A nanobody against an acyl-CoA ligase from Synergistetes

The target is 3-[(3aS,4S,7aS)-7a-methyl-1,5-dioxo-octahydro-1H-inden-4-yl]propanoyl:CoA ligase from Synergistetes bacterium ADurb.BinA166, possibly just one domain of it.

Target sequence: MYPQEVEAILQTHPAIEQAIVVGIPHQVNGEVPKAYVKKKQGESLTPREVIDFCKKHLAHYKVPRSVEFIDAFPLSSTGKVLRRMLKKEAASNV

The binder is a nanobody of 120 residues, numbered sequentially rather than by an antibody scheme.

Starting sequence: QVQLQESGGGLVQPGGSLRLSCAASGSISSFLFMGWYRQDPGKGRELVALIYSTGITLYAGSVKGRFTISRDNAKNTVYLEMSSLKPEDTAVYYCNAVRVDEDGDAERFWGQGTQVTVSS

Backbone model:
Amino acid sequence: MYPQEVEAILQTHPAIEQAIVVGIPHQVNGEVPKAYVKKKQGESLTPREVIDFCKKHLAHYKVPRSVEFIDAFPLSSTGKVLRRMLKKEAASNV
Amino acid sequence: QVQLQESGGGLVQPGGSLRLSCAASGSISSFLFMGWYRQDPGKGRELVALIYSTGITLYAGSVKGRFTISRDNAKNTVYLEMSSLKPEDTAVYYCNAVRVDEDGDAERFWGQGTQVTVSS
């Protein structure tokens, strides 16, 4: 299980406020990582820059295949990110 | 349960140097990264420097070229060498470490903090 490993690495990036990584189905590789990234206010960041940062710190298979920027994560009433909703959205777009 | 203990803080004049130490109660080879954050009163913690398990380092722009992070796996200790200190470096410095447990959950550990004061 490596989603939280990738999330922890991403959250060390100076322009990233929060990152959530989910696995999505892939016909060749079984499951590949997708990163949802909330940027810090006023920061400029591209999906390529996020992926390049991950390549510096993670083994190749852990590097997100895709990156989507998000302004707000879906939260539970206790403030916990609703990962299942993000995974469902990611799987719908495969 | 991992405990982190900072030491090496103190009062120093501008242009001076300090070395912070963060001793872990267990092996640091299992952490994804370790490093230092700092906090002014009434503000959030800001990243200062990290060292990843690969040995790669990351610095905040405000300290790059002045601070050096390093680790000694045999002593389970991470160091921050601070030089050319400025009054704006005054803060409480916190050691931070992150690892992934057996269930794949991220675990984050913080020390209690050490005060660094740069004042003439």

The site on the target is largely helical. One stretch presents Gln4, Glu5, Ala8, Ile9 and Thr12, another presents Phe53, Lys56 and His57, and loop residues lie alongside. The nanobody's CDR1 faces the first stretch, CDR2 spans both, and CDR3 meets Gln4 and Glu5. All structures and rankings here come from prediction, and no affinity has been measured. Each variant is compared with the working design, the best so far.

Swapping the binder's Phe33 to Gln ranks worse. In CDR1, the phenyl ring lies against the target's Ala8, Ile9 and Thr12, and with glutamine the complex cannot be modelled reliably. A flexible amide is probably a poor cover for this mostly nonpolar patch.

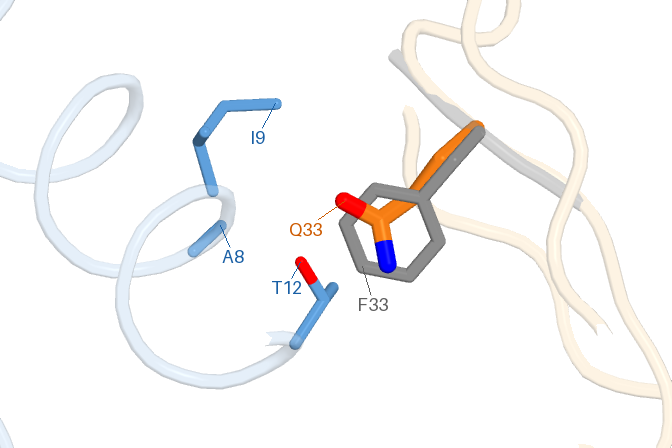
Phe33 to Gln, overlaid on the earlier pose by target Ala8, Ile9 and Thr12, with the old side chain gray, the new one orange and target residues blue. These views use one predicted model apiece and draw its polar contacts as dashes; the text goes by what most predictions agree on, which may be fewer bonds.

Phe33 to Lys with Ile56 to Val ranks far worse, and the binder's placement becomes uncertain. Lysine would bring a charge to the nonpolar patch, while valine shortens a CDR2 side chain that rests on the target's Lys56 and His57. The charge is the likelier problem, though the pair cannot be separated.

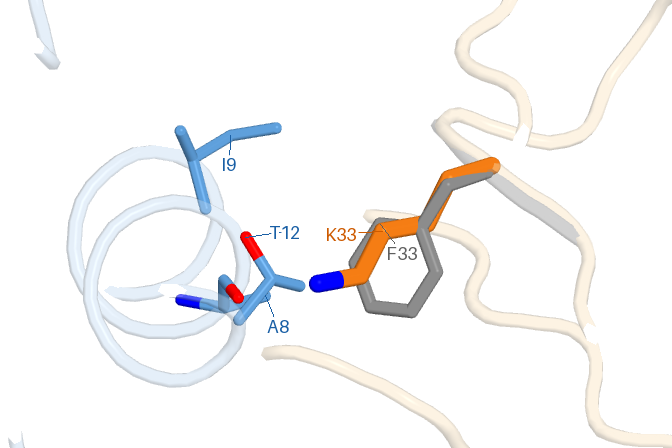
Phe33 to Lys, overlaid on the earlier pose by target Ala8, Ile9 and Thr12.

Tyr52 to Lys with Asp105 to Asn is strongly disfavored by the calculation. Tyr52 in CDR2 touches the target's Ile9 and His57 and hydrogen-bonds to Thr12, while Asp105 in CDR3 hydrogen-bonds to Gln4. No dependable pose emerges, perhaps because lysine cannot replace a ring that bridges both helical stretches.

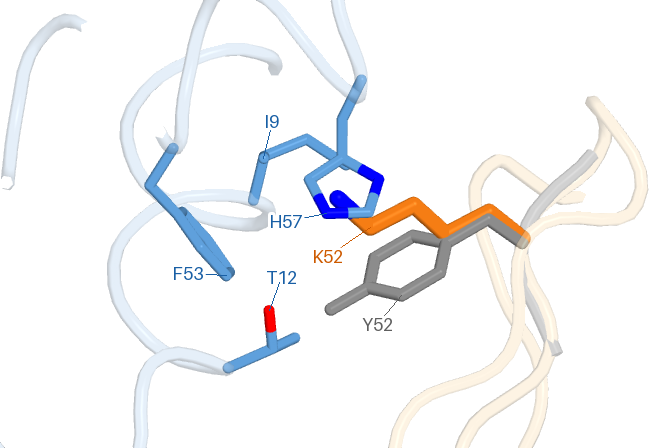
Tyr52 to Lys, overlaid on the earlier pose by target Ile9, Thr12, Phe53 and His57.

With Phe33 to His alone, predicted affinity is much lower and the binding geometry is unresolved. Histidine is aromatic but smaller and more polar, which suggests that the target's Ala8, Ile9 and Thr12 need more than just a flat ring.

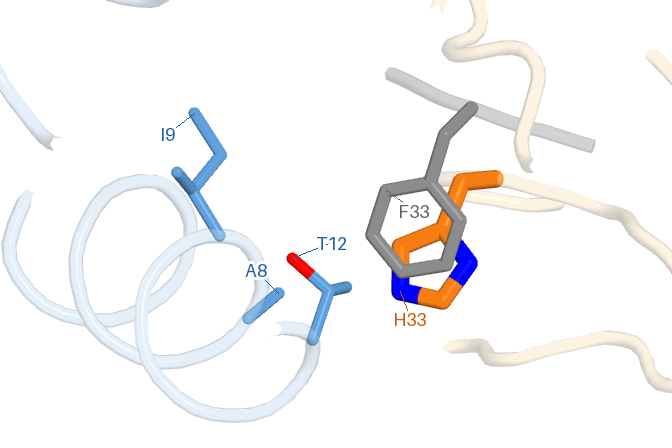
Phe33 to His beside target Ala8, Ile9 and Thr12.

Val98 to Lys and Ala106 to Lys, both in CDR3, together rank far worse. Val98 grazes the target's Ala8, and Ala106 makes a backbone hydrogen bond to Gln4. The variant has no trustworthy pose, and long, charged side chains may simply not fit this close to the helix.

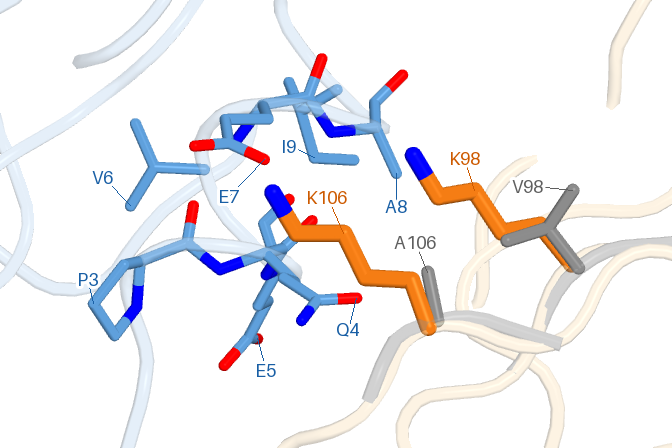
Val98 to Lys and Ala106 to Lys, overlaid on the earlier pose along target Pro3 through Ile9.

For Phe33 to Leu with Ile56 to Trp, predicted binding is greatly reduced, and the docking is again uncertain. Leucine offers the target's Ala8, Ile9 and Thr12 less surface, and tryptophan may crowd its Lys56 and His57. Either could be responsible.

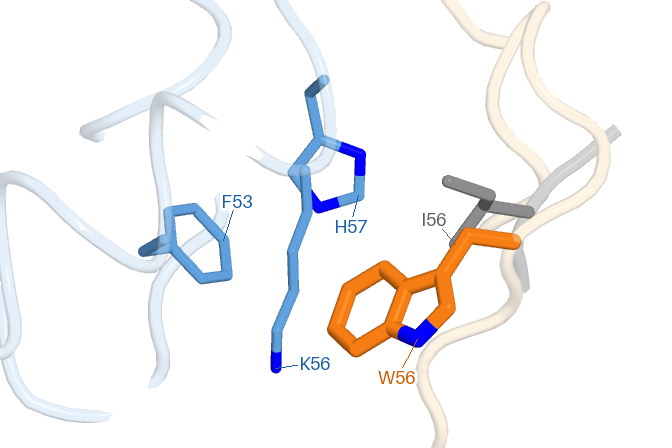
Ile56 to Trp beside target Phe53, Lys56 and His57.

The binder's Leu58 to Asn with Ala106 to Leu ranks worse. Leu58 in CDR2 only brushes the target's Thr12, and Ala106 bonds to Gln4 through its backbone. With no reliable model of the variant, these contacts do not explain the loss.

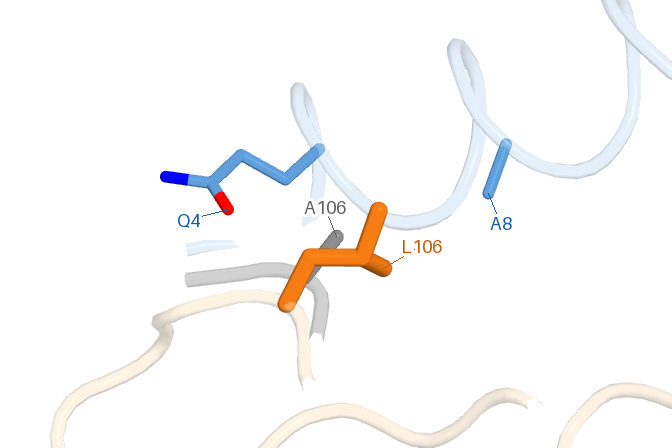
Ala106 to Leu beside target Gln4 and Ala8.

The calculation heavily disfavors Leu32 to Arg with Gly104 to Asp. Leu32 in CDR1 rests on the target's Glu5, and Gly104 in CDR3 skims Gln4. Arginine could in principle pair with Glu5, but no convincing complex forms. Its bulk, or the extra acid in an already acidic CDR3, may be the obstacle.

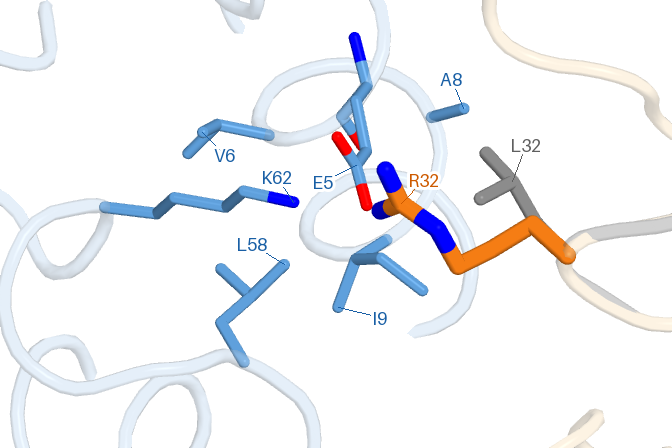
Leu32 to Arg, overlaid on the earlier pose near target Glu5, Ala8, Ile9, Leu58 and Lys62.

Swapping the binder's Ile56 to Ser ranks better. Isoleucine merely leans on the target's Lys56 and His57, whereas serine hydrogen-bonds to His57 and to the backbone of Lys56. The small hydroxyl also seems to let CDR2 settle closer: binder Thr54 now meets target His57 and Leu58, and binder Leu58 reaches target Phe53. This variant becomes the working design.

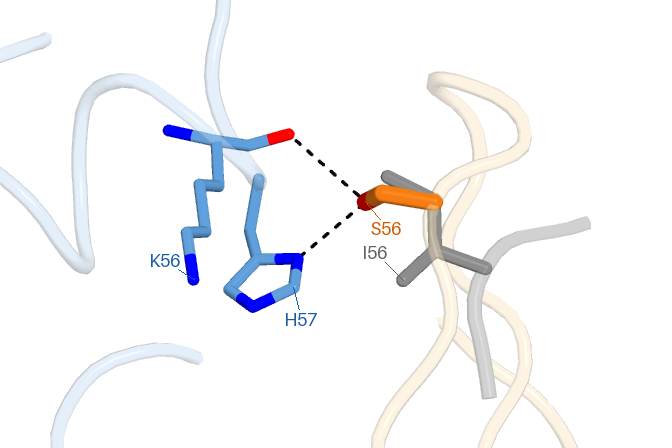
Ile56 to Ser beside target Lys56 and His57.

Tyr52 to His with Asp105 to Gly gives a much lower predicted affinity and no secure pose. Asp105 hardly reaches the target's Gln4 in the working design, while Tyr52 still contacts Ile9 and His57 and bonds to Thr12. Losing tyrosine's reach is the more plausible cause, although glycine could also loosen CDR3.

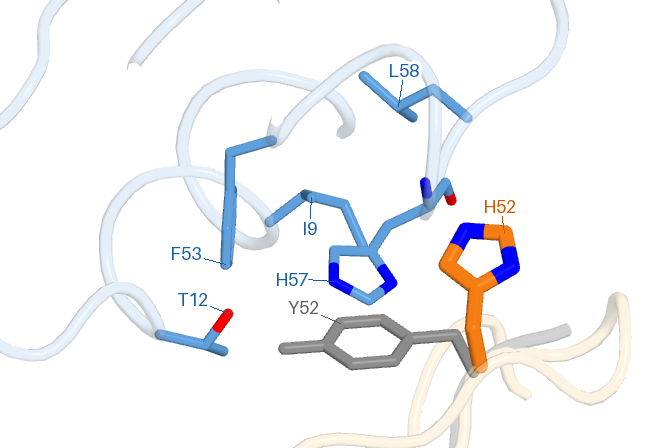
Tyr52 to His, overlaid on the earlier pose by target Ile9, Thr12, Phe53, His57 and Leu58.

With Thr54 to Val and Val100 to Leu, predicted binding is improved. Valine gives up threonine's hydrogen bond to the backbone of target Lys56 but stays against the target's His57 and Leu58. In CDR3, Val100 touches target Tyr2 and Glu5, and the longer leucine touches Gln4 and Glu5. Better nonpolar packing may outweigh the lost bond, but neither swap can be credited alone. Both are carried forward.

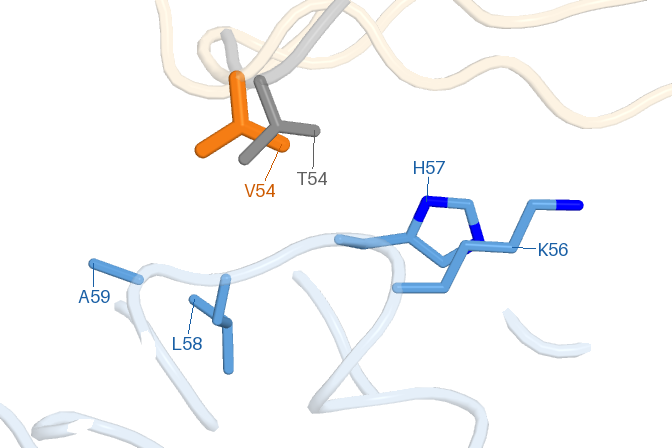
Thr54 to Val beside target Lys56, His57, Leu58 and Ala59.

Phe33 to Pro with Asp105 to Glu is disfavored by the calculation. Glutamate reaches far enough to hydrogen-bond to the target's Gln4, but proline loses Ala8 and scarcely meets Ile9 and Thr12. The new bond apparently cannot make up for the missing ring.

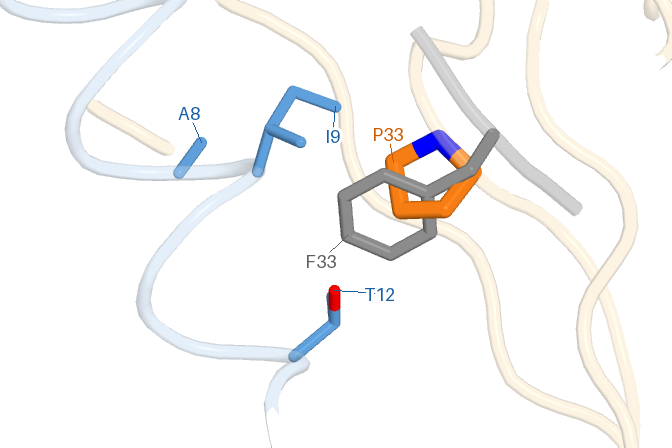
Phe33 to Pro beside target Ala8, Ile9 and Thr12.

Thr57 to Ala leaves predicted binding essentially unchanged. This CDR2 threonine only skirts the target's Lys56 and His57, and alanine stays faintly in touch with His57. Phe33 slips off target Ala8 at no evident cost. The working design keeps threonine.

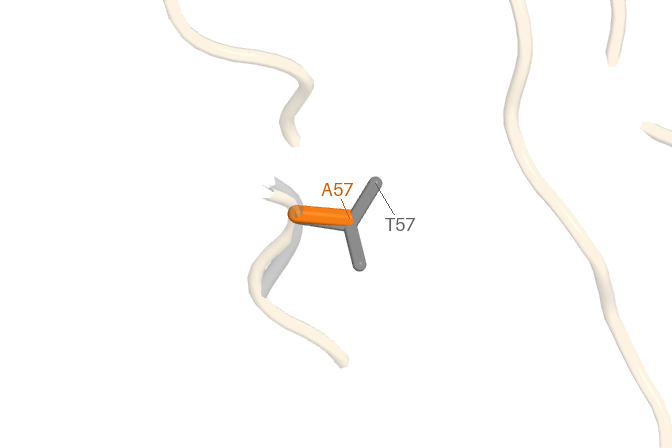
Thr57 to Ala, with no target residue near enough to be drawn.

The binder's Leu58 to Phe ranks far worse. Leucine sits against the target's Phe53, and phenylalanine keeps that contact and adds Pro14, but the whole binder shifts. The larger ring probably gains its extra contact at the expense of the overall fit.

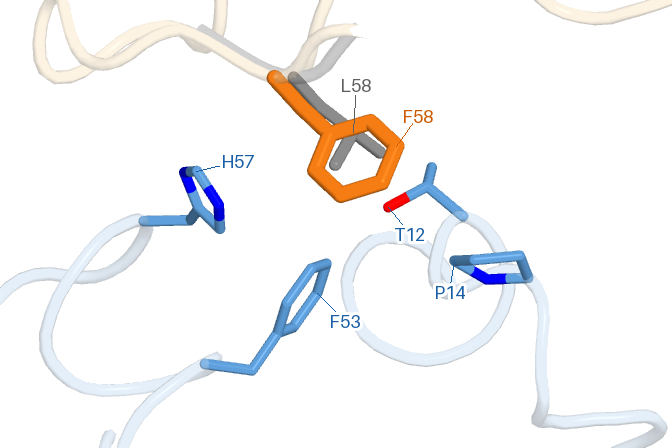
Binder Leu58 to Phe among target Thr12, Pro14, Phe53 and His57.

Predicted affinity is lower for Leu32 to Phe. The ring keeps leucine's contact with the target's Glu5 and extends to Ile9, yet Tyr52 loses its packing against Thr12, and Leu100 against Glu5. Extra bulk here seems to pry neighbors off the helix.

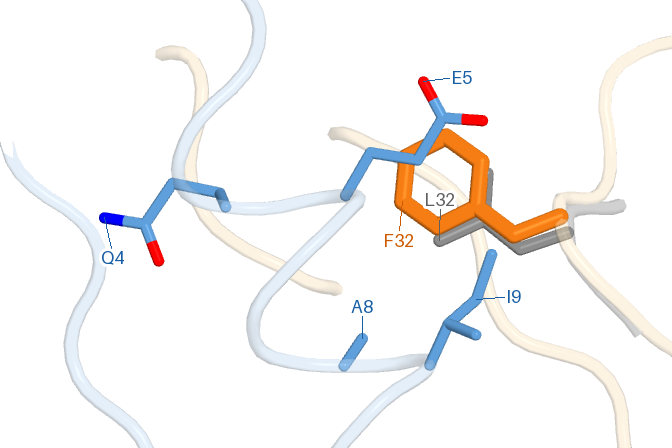
Leu32 to Phe beside target Gln4, Glu5, Ala8 and Ile9.

Gly104 to His is favored by the calculation. Where glycine only skims the target's Gln4, histidine lies against Tyr2, and the binder's Leu100 gains contact with Tyr2 as well. This exposed edge appears to have room for a ring, and the swap joins the working design.

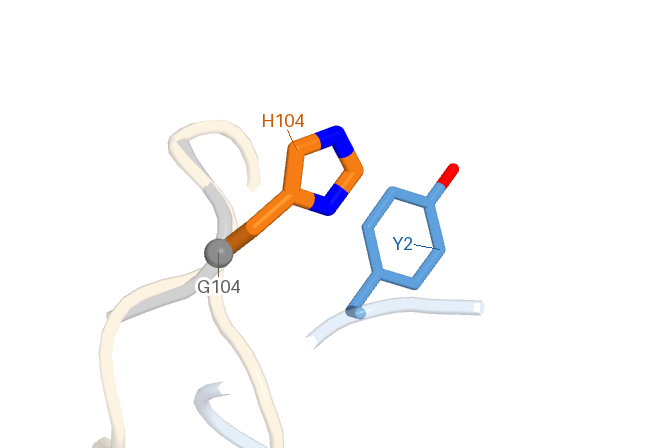
Gly104 to His beside target Tyr2.

Phe33 to Ser with Val54 to Ala ranks far worse. Of the target's Ala8, Ile9 and Thr12, serine retains just a trace of contact with Thr12. Alanine loses target Leu58 and hardly meets His57, and Leu100 leaves Tyr2. Stripping nonpolar surface from both helical stretches likely explains the drop.

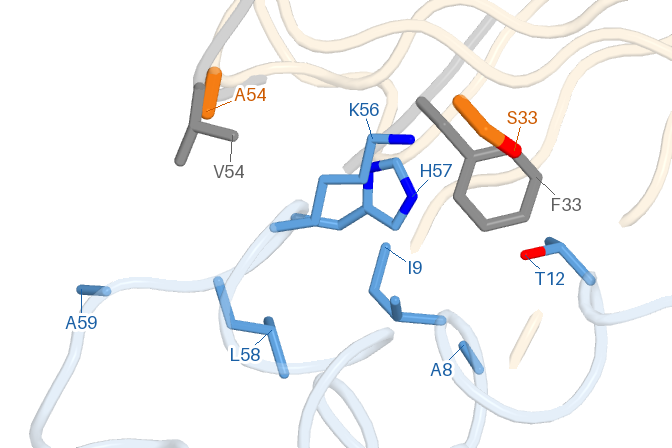
Phe33 to Ser and Val54 to Ala near target Ala8, Ile9, Thr12, Lys56, His57, Leu58 and Ala59.

The best design overall carries Thr54 to Val, Ile56 to Ser, Val100 to Leu and Gly104 to His. It ranks far better than the start, and its interface is predicted with confidence.

Final sequence: QVQLQESGGGLVQPGGSLRLSCAASGSISSFLFMGWYRQDPGKGRELVALIYSVGSTLYAGSVKGRFTISRDNAKNTVYLEMSSLKPEDTAVYYCNAVRLDEDHDAERFWGQGTQVTVSS

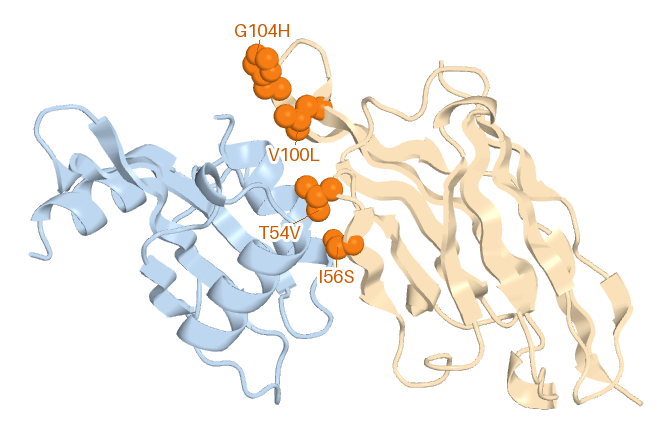
The final complex, with the target pale blue, the binder pale orange and side chains that differ from the start as orange spheres.

The predictions favor an aromatic core, with Phe33 covering the target's Ala8, Ile9 and Thr12, and Tyr52 bridging Ile9 and His57 while bonding to Thr12. Leu50 also rests on Thr12 but is never varied. Every variant that replaces either ring ranks worse, although only Gln and His at position 33 are tested alone.

Around that core, the calculation prefers a small hydrogen-bonding serine at binder position 56, facing the target's Lys56 and His57, and a histidine at 104 against Tyr2. Nonpolar Val54 and Leu100 are favored as a pair, and position 57 tolerates alanine. Binder positions 32 and 58 rank better with leucine, against the target's Glu5 and Phe53, than with phenylalanine. The predictions advise against such added bulk, against polar replacements for Phe33 and, less certainly, against long positive side chains facing the helices.